User: Which surface does this nanobody cover on its target, an opine dehydrogenase domain-containing protein from Eubacteriales?

Target: MEHVLCACTMFGEQAGSDTLEHYFVSTGFIDLLPLALEIAGELGLGNEEMIEAICKVADKCSIYPPIINRGAWFTKVYKEKLLEARADILVYKKCRR

Starting nanobody: QWQLVESGGGLVQAGGSLRLSCTASGFTFDIYLMGWYRQTAGNEREWVALIFDVGSAVYADSVKGRFTISRDNAKNTVYLQMNSLKPEDTAVYYCTAYTFDSSGRVIQYWGQGTPVTVSS

Structure prediction before any mutation:
């Protein structure tokens, strides 16, 4: 089984602060970046998890978009995807030599 | 040691304007995002405007069209031009900066705050 990060599938591997802005702009969530930073900071996570998670949120949004409260939806979903991203990144790094 | 130094706050009549400044110095990690939060008494801080190192800006809905954030990278300074001020804009305005540490974790930094009072 090949372990591929959502960010790599979507846009390829990138680095730096331009990468974070790029993914939030491209997924349409740039206006929620302050909330995303708060959530990631609370969980002790950072750039890699944030980028992977927003790609996962975009995938979920395409199937299960928010109906009434986009901010509350995002808070719940982004936390969930940050934890999934952390797990996926750990697996990805173990498989890559 | 890192510093975020705000200036430009004060007392202004409703409908008036103010320009806030914040200068960053002494940071170990690159600052990828700077901006402003504000806080009224008894409430949590709320974000107002943020600007990326490349110049892209994001605004809270309550200030869109009235406030403009800009950045001078040569001076490591961010500005908030506040126009058409309302009494509900009365708050302490805090400069903020975001870095990633050596482990890639999000770190947020705060200035001391500069009070803004908008009289009716």
């Amino acid at each position: 089984m090949e372990h591929v990060l959502c960010a790599c599938t979507m846009f390829g591997e990138q680095a730096g602060s331009d990468t974070l802005e790029h993914y939030f702009v491209s997924t349409g969530f740039i206006d929620l970046l302050p909330l995303a930073l708060e959530i990631a900071g609370e969980l002790g996570l950072g750039n890699e998890e944030m980028i992977e998670a927003i790609c996962k949120v975009a995938d979920k949004c395409s199937i299960y978009p928010p109906i009434i409260n986009r901010g509350a939806w995002f808070t719940k979903v982004y936390k969930e995807k940050l934890l999934e991203a952390r797990a996926d990144i750990l697996v990805y790094k173990k498989c890559r030599r | 040691q890192w510093q975020l130094v705000e200036s430009g706050g004060g007392l202004v009549q409703a409908g008036g304007s103010l320009r806030l400044s914040c200068t960053a110095s002494g940071f170990t990690f690159d600052i990828y995002l700077m901006g402003w939060y504000r806080q009224t008494a008894g409430n949590e801080r709320e974000w107002v405007a943020l600007i990326f190192d490349v110049g892209s800006a994001v605004y809270a809905d309550s200030v869109k069209g009235r406030f403009t954030i800009s950045r001078d990278n040569a001076k490591n300074t961010v500005y908030l031009q506040m126009n058409s001020l309302k009494p509900e804009d009365t708050a302490v305005y805090y400069c903020t900066a975001y870095t990633f540490d050596s482990s890639g974790r999000v770190i947020q930094y705060w200035g001391q705050g500069t009070p803004v009072t908008v009289s009716s």

Advisor: It covers a hydrophobic patch around the target's Leu33, Pro34 and Leu37, flanked by acidic Glu21 and the stretch from Gly44 to Asn47. Numbering is sequential along each chain, with no antibody scheme. All structures, and all judgements of stronger or weaker binding, are computed rather than measured. Each step is compared with the parent, the best design so far.

User: The binder's Ser56, in CDR2, hydrogen-bonds to target Glu21. Is binding diminished in the S56N variant?

Advisor: No, predicted binding is undiminished. Asparagine keeps the bond and packs against that glutamate with no clear advantage, so the parent stays.

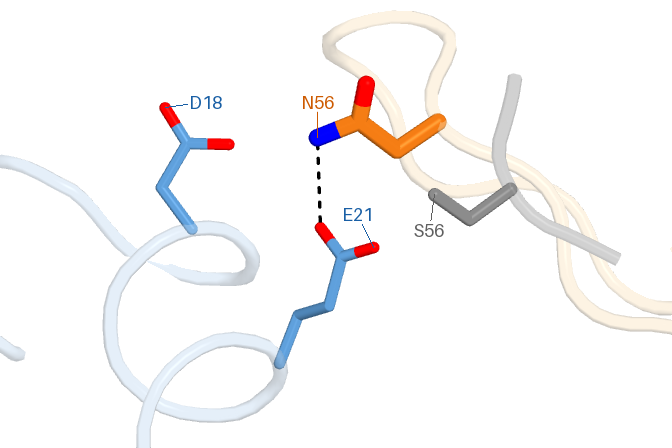
S56N beside target Asp18 and Glu21, with the old side chain gray, the new one orange and target residues blue. Each close-up shows one of several predicted models, with close polar atoms joined by dashes; the text counts only contacts that most of the models share.

User: In CDR3, Phe100 rests on target Gly46 and Asn47, while Val106 touches target Leu37 and bonds backbone to backbone with Leu45. Would F100Q with V106F compromise the hold?

Advisor: Yes, the modelled hold is weaker. No reliable pose emerges, so contacts cannot explain the loss.

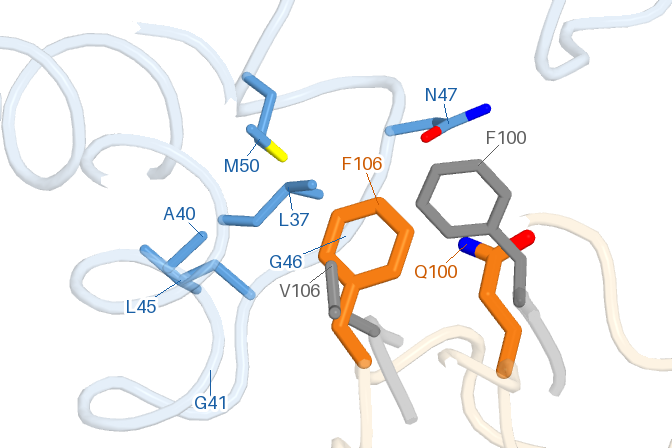
F100Q and V106F near target Leu37, Leu45, Gly46 and Asn47.

User: Val54 in CDR2 only grazes target Asp18 and Glu21. How does V54S affect the bound state?

Advisor: It is predicted to be stabilised. Ser54 hydrogen-bonds to target Glu21, and a hydroxyl probably suits this acidic edge better than valine's methyl groups. V54S is carried forward.

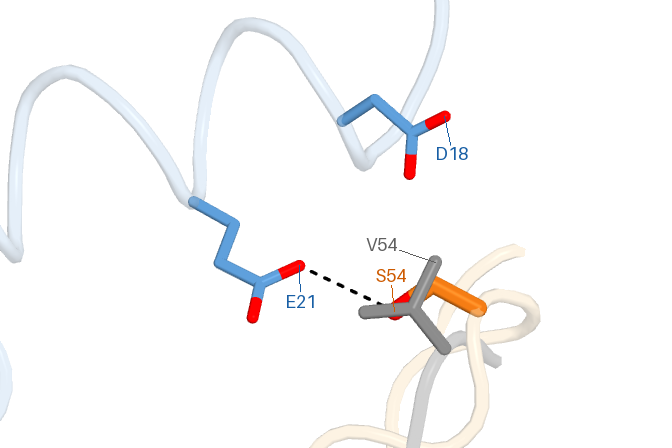
V54S beside target Asp18 and Glu21.

User: Binder Val106 lies against target Leu37 and Gly41 and bonds to Leu45. Does V106T weaken or strengthen the association?

Advisor: It weakens the predicted association. Threonine loses the backbone bond and only brushes target Leu37 and Met50. Although it is similar to valine in size, its hydroxyl probably suits this nonpolar spot poorly.

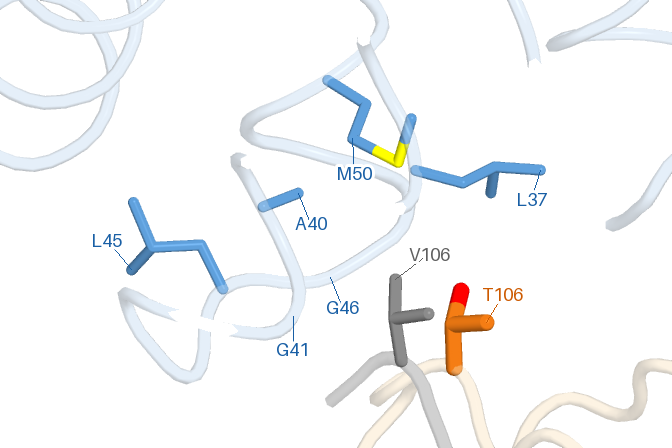
V106T among target Leu37, Gly41, Leu45 and Met50.

User: S56I removes the hydroxyl that bonds to target Glu21. Is binding diminished?

Advisor: No, it is computed to be about the same. Isoleucine packs against that glutamate, which is now also near the binder's like-charged Asp53. The serine's bond seems dispensable, but the parent stays.

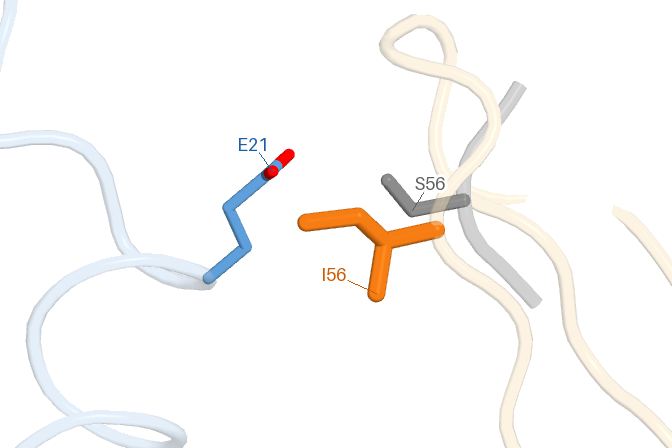
S56I beside target Glu21.

User: In CDR3, Gly104 shares a backbone bond with target Asn47, and Arg105 touches target Gly44 and bonds to its backbone. Would G104L with R105Q compromise the hold?

Advisor: Yes, severely, in the prediction. Leu104 bonds to target Gly46 instead, and Gln105 keeps only the packing. In CDR2, Leu50, Phe52 and Ser54 each lose a contact, suggesting that the disturbance spreads across the interface.

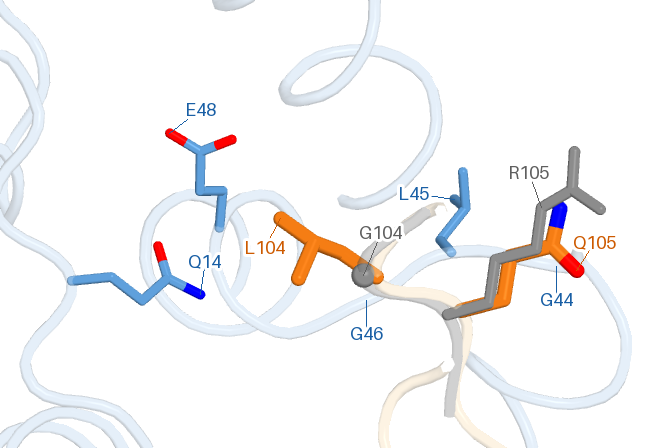
G104L and R105Q near target Gly44, Leu45 and Gly46.

User: How would you characterise R105M alone, which replaces the arginine bonded to target Gly44?

Advisor: The modelled bound state is destabilised. Methionine still touches that glycine, but its side chain cannot donate a hydrogen bond, a likely cost in this setting.

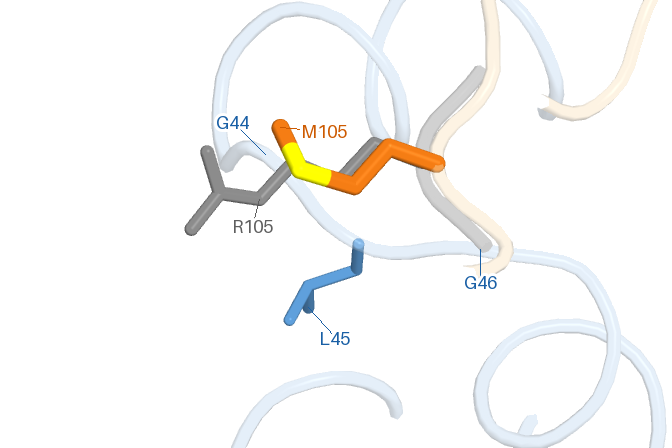
R105M beside target Gly44, Leu45 and Gly46.

User: Binder Asp53 bonds to target Ser17 near Asp18, Ser54 to target Glu21, and Val106 to target Leu45. Do D53Y, S54G and V106M together weaken or strengthen the association?

Advisor: They are predicted to weaken it. Tyr53 and Gly54 find no steady partner, and Met106 touches target Leu37 without the backbone bond. The lost bonds plausibly outweigh a contact gained between binder Tyr32 and target Leu20.

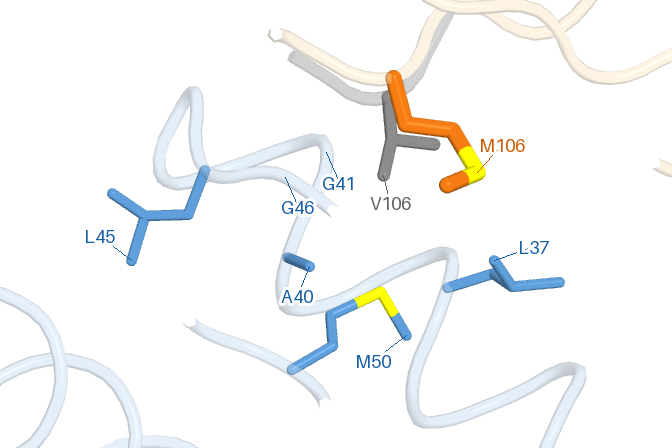
V106M among target Leu37, Gly41 and Leu45.

User: S56I, F100L and R105N replace residues touching target Glu21, Gly46 and Asn47, and Gly44, respectively. Is binding diminished?

Advisor: Yes, predicted binding falls. Ile56 meets target Glu21, Leu100 meets target Gly16 and Asn47, and Asn105 hardly reaches target Gly46. Since S56I alone is neutral, the CDR3 pair is the likelier cause.

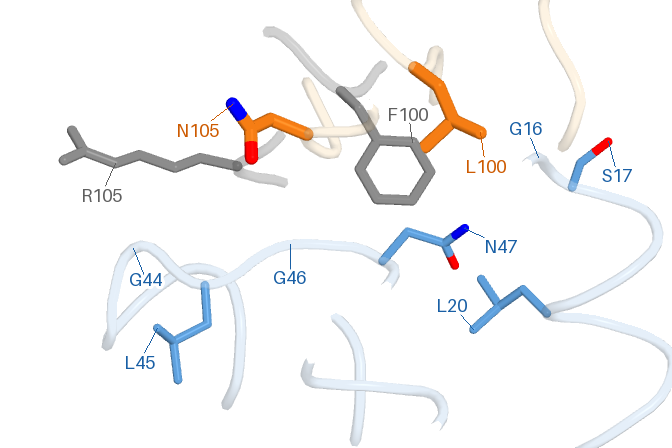
F100L and R105N near target Gly16, Gly44, Gly46 and Asn47.

User: Tyr32 in CDR1 touches target Ser17, Phe52 in CDR2 spans target Glu21, Ile30 and Leu33, and Arg105 bonds to target Gly44. Would Y32R, F52N and R105D compromise the hold?

Advisor: Yes, the expected hold is far weaker, and the pose is uncertain. Losing the Phe52 ring from a largely hydrophobic surface may matter, but the three effects cannot be separated.

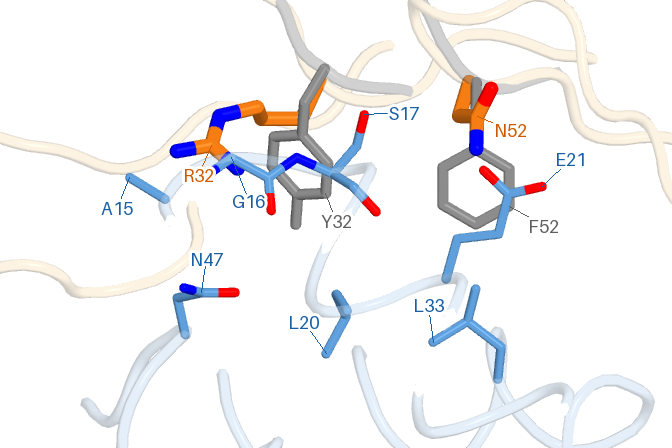
F52N and Y32R, laid onto the parent's pose, near target Ser17, Leu20, Glu21 and Leu33.

User: What do S56R and F100Y do to the bound state, replacing the serine at target Glu21 and the phenylalanine on target Gly46 and Asn47?

Advisor: Its computed stability is essentially unaltered. Arg56 forms a salt bridge with target Glu21 and reaches Val25 and Ile30, while Tyr100 hydrogen-bonds to target Asn47. These contacts do not explain the lack of gain, and the parent stays.

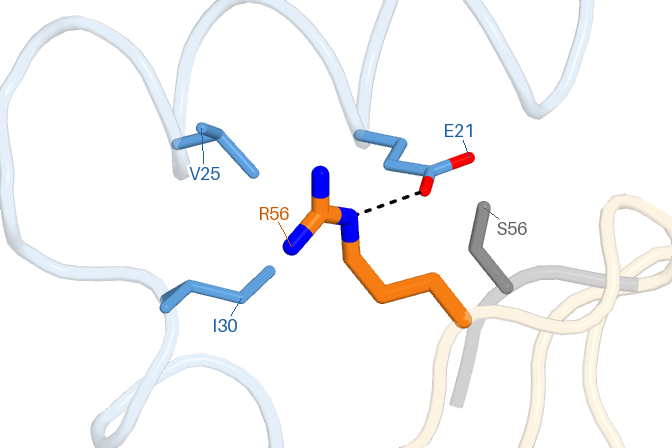
S56R beside target Glu21, Val25 and Ile30.

User: Y32F, F100L and R105V alter the residues on target Ser17, Gly46 and Asn47, and Gly44. Do they weaken or strengthen the association?

Advisor: Neither, by prediction. Phe32 adds target Leu20, Leu100 retains target Asn47, and Val105 skims target Gly46. The hydrogen bonds from binder positions 105 and 106 are lost, so neither seems indispensable, and the added packing may compensate. The parent is kept.

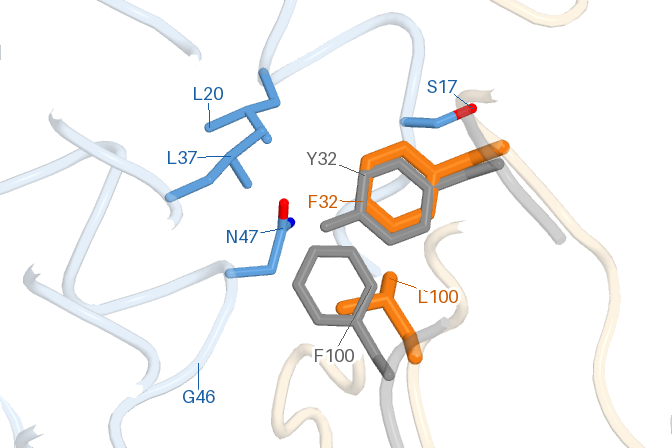
F100L and Y32F near target Ser17, Leu20 and Asn47.

User: The binder's Leu33, in CDR1, lightly touches the target's Leu33 and Leu37, and Gly104 bonds to target Asn47. Is binding diminished by L33W with G104Y?

Advisor: Yes, predicted binding is greatly diminished. Two much larger side chains might crowd the interface, though there is no dependable pose to confirm it.

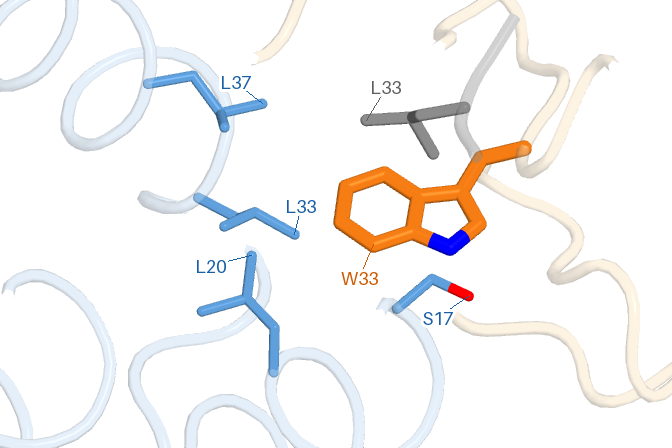
Binder L33W near target Leu20, Leu33 and Leu37.

User: Would S56D with G104N, at the residues bonded to target Glu21 and Asn47, compromise the hold?

Advisor: Unlikely; the modelled hold stays about the same, and the parent remains. Asp56 packs against target Glu21 despite their like charges, and binder Tyr32 gains target Leu37. Asn104 preserves the backbone bond, so glycine is apparently not required.

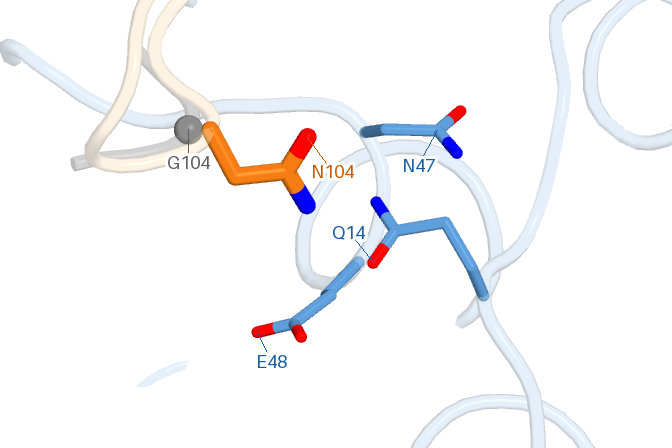
G104N beside target Gln14, Asn47 and Glu48.

User: In CDR2, Val58 touches target Ile30, and Ser56 still bonds to target Glu21. How would you characterise S56R with V58I?

Advisor: The predicted bound state is stabilised. Arg56 forms a salt bridge with target Glu21 and touches Val25, while Ile58 rests on target Pro34. The larger aliphatic side chain may fit this patch better, though V58I is never tested alone. Both join the parent.

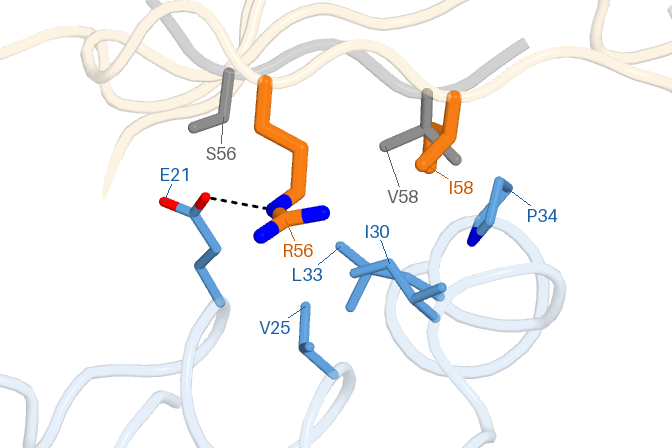
S56R and V58I near target Glu21, Val25, Ile30 and Pro34.

User: Phe52 covers target Glu21, Ile30 and Leu33, Ile58 touches target Pro34, and Gly104 bonds to target Asn47. Do F52E, I58V and G104S weaken or strengthen the association?

Advisor: They weaken it sharply in the prediction, leaving no trustworthy pose. A carboxylate facing hydrophobic residues and another glutamate is a plausible cause, but the other substitutions may contribute.

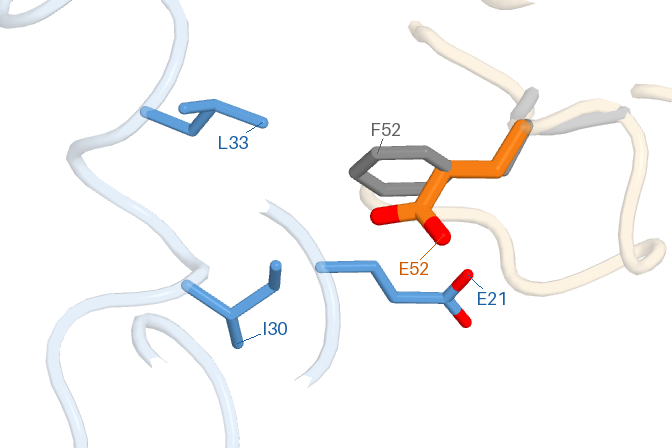
F52E, laid onto the parent's pose, near target Glu21, Ile30 and Leu33.

User: Tyr32 now just grazes target Leu20 and Leu37, Arg56 pairs with target Glu21, and Val106 contacts target Leu37, Gly41 and Leu45. Is binding diminished by Y32K, R56I and V106L?

Advisor: No, predicted binding is enhanced, and all three are kept. Lys32 takes over the salt bridge to target Glu21, against which Ile56 packs, and Leu106 retains target Leu37 and the Leu45 backbone bond. Elsewhere, Ile58 gains target Leu33, Phe52 loses target Ile30, and Asp53 nears target Glu21. Relocating the positive charge while keeping aliphatic packing may help, but no single substitution can be credited.

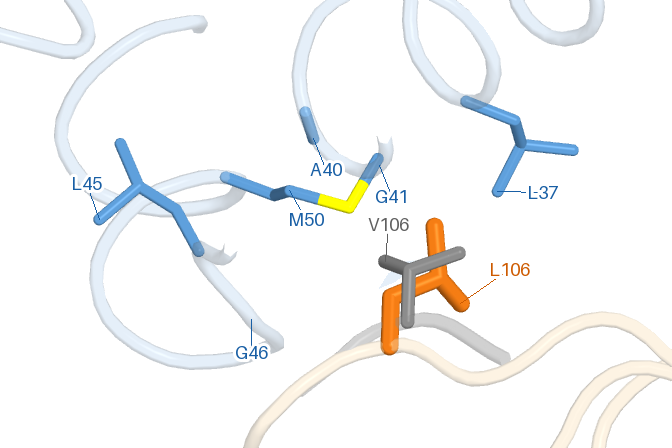
V106L among target Leu37, Gly41 and Leu45.

User: Which design is best overall?

Advisor: The one carrying Y32K, V54S, S56I, V58I and V106L. It is predicted to bind far better than the start, with a confidently modelled interface.

Its sequence: QWQLVESGGGLVQAGGSLRLSCTASGFTFDIKLMGWYRQTAGNEREWVALIFDSGIAIYADSVKGRFTISRDNAKNTVYLQMNSLKPEDTAVYYCTAYTFDSSGRLIQYWGQGTPVTVSS

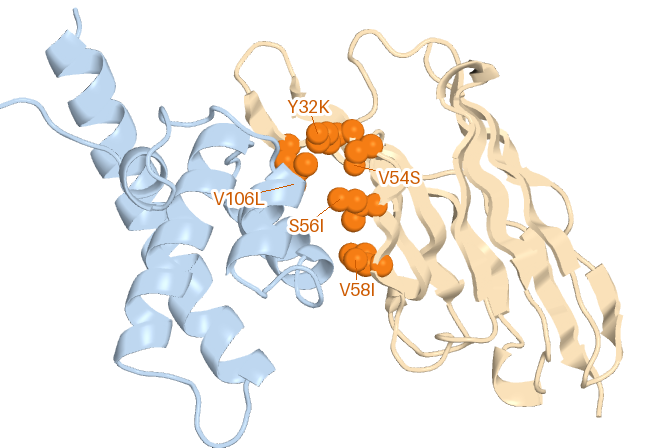
The final complex, with the target pale blue, the binder pale orange and side chains that differ from the start as orange spheres.

User: What does this target want from a binder?

Advisor: The predictions favor a hydrophobic centre: binder Trp47, Leu50, Phe52 and Ile58 over target Ile30, Leu33 and Pro34, with Tyr98 and a valine or leucine at 106 on target Leu37. For target Glu21, they favor a small hydrogen-bond donor at binder position 54 and a nearby positive charge, as at 32, while 56 accepts varied chemistry. In CDR3, they favor backbone bonds from 104 and 106 to target Asn47 and Leu45, a sizeable hydrophobic residue at 100, and arginine over methionine at 105.

They disfavor threonine at binder position 106. On the evidence of combined substitutions only, they also disfavor polar replacements for Phe52 and bulky hydrophobic replacements at binder positions 33 and 104.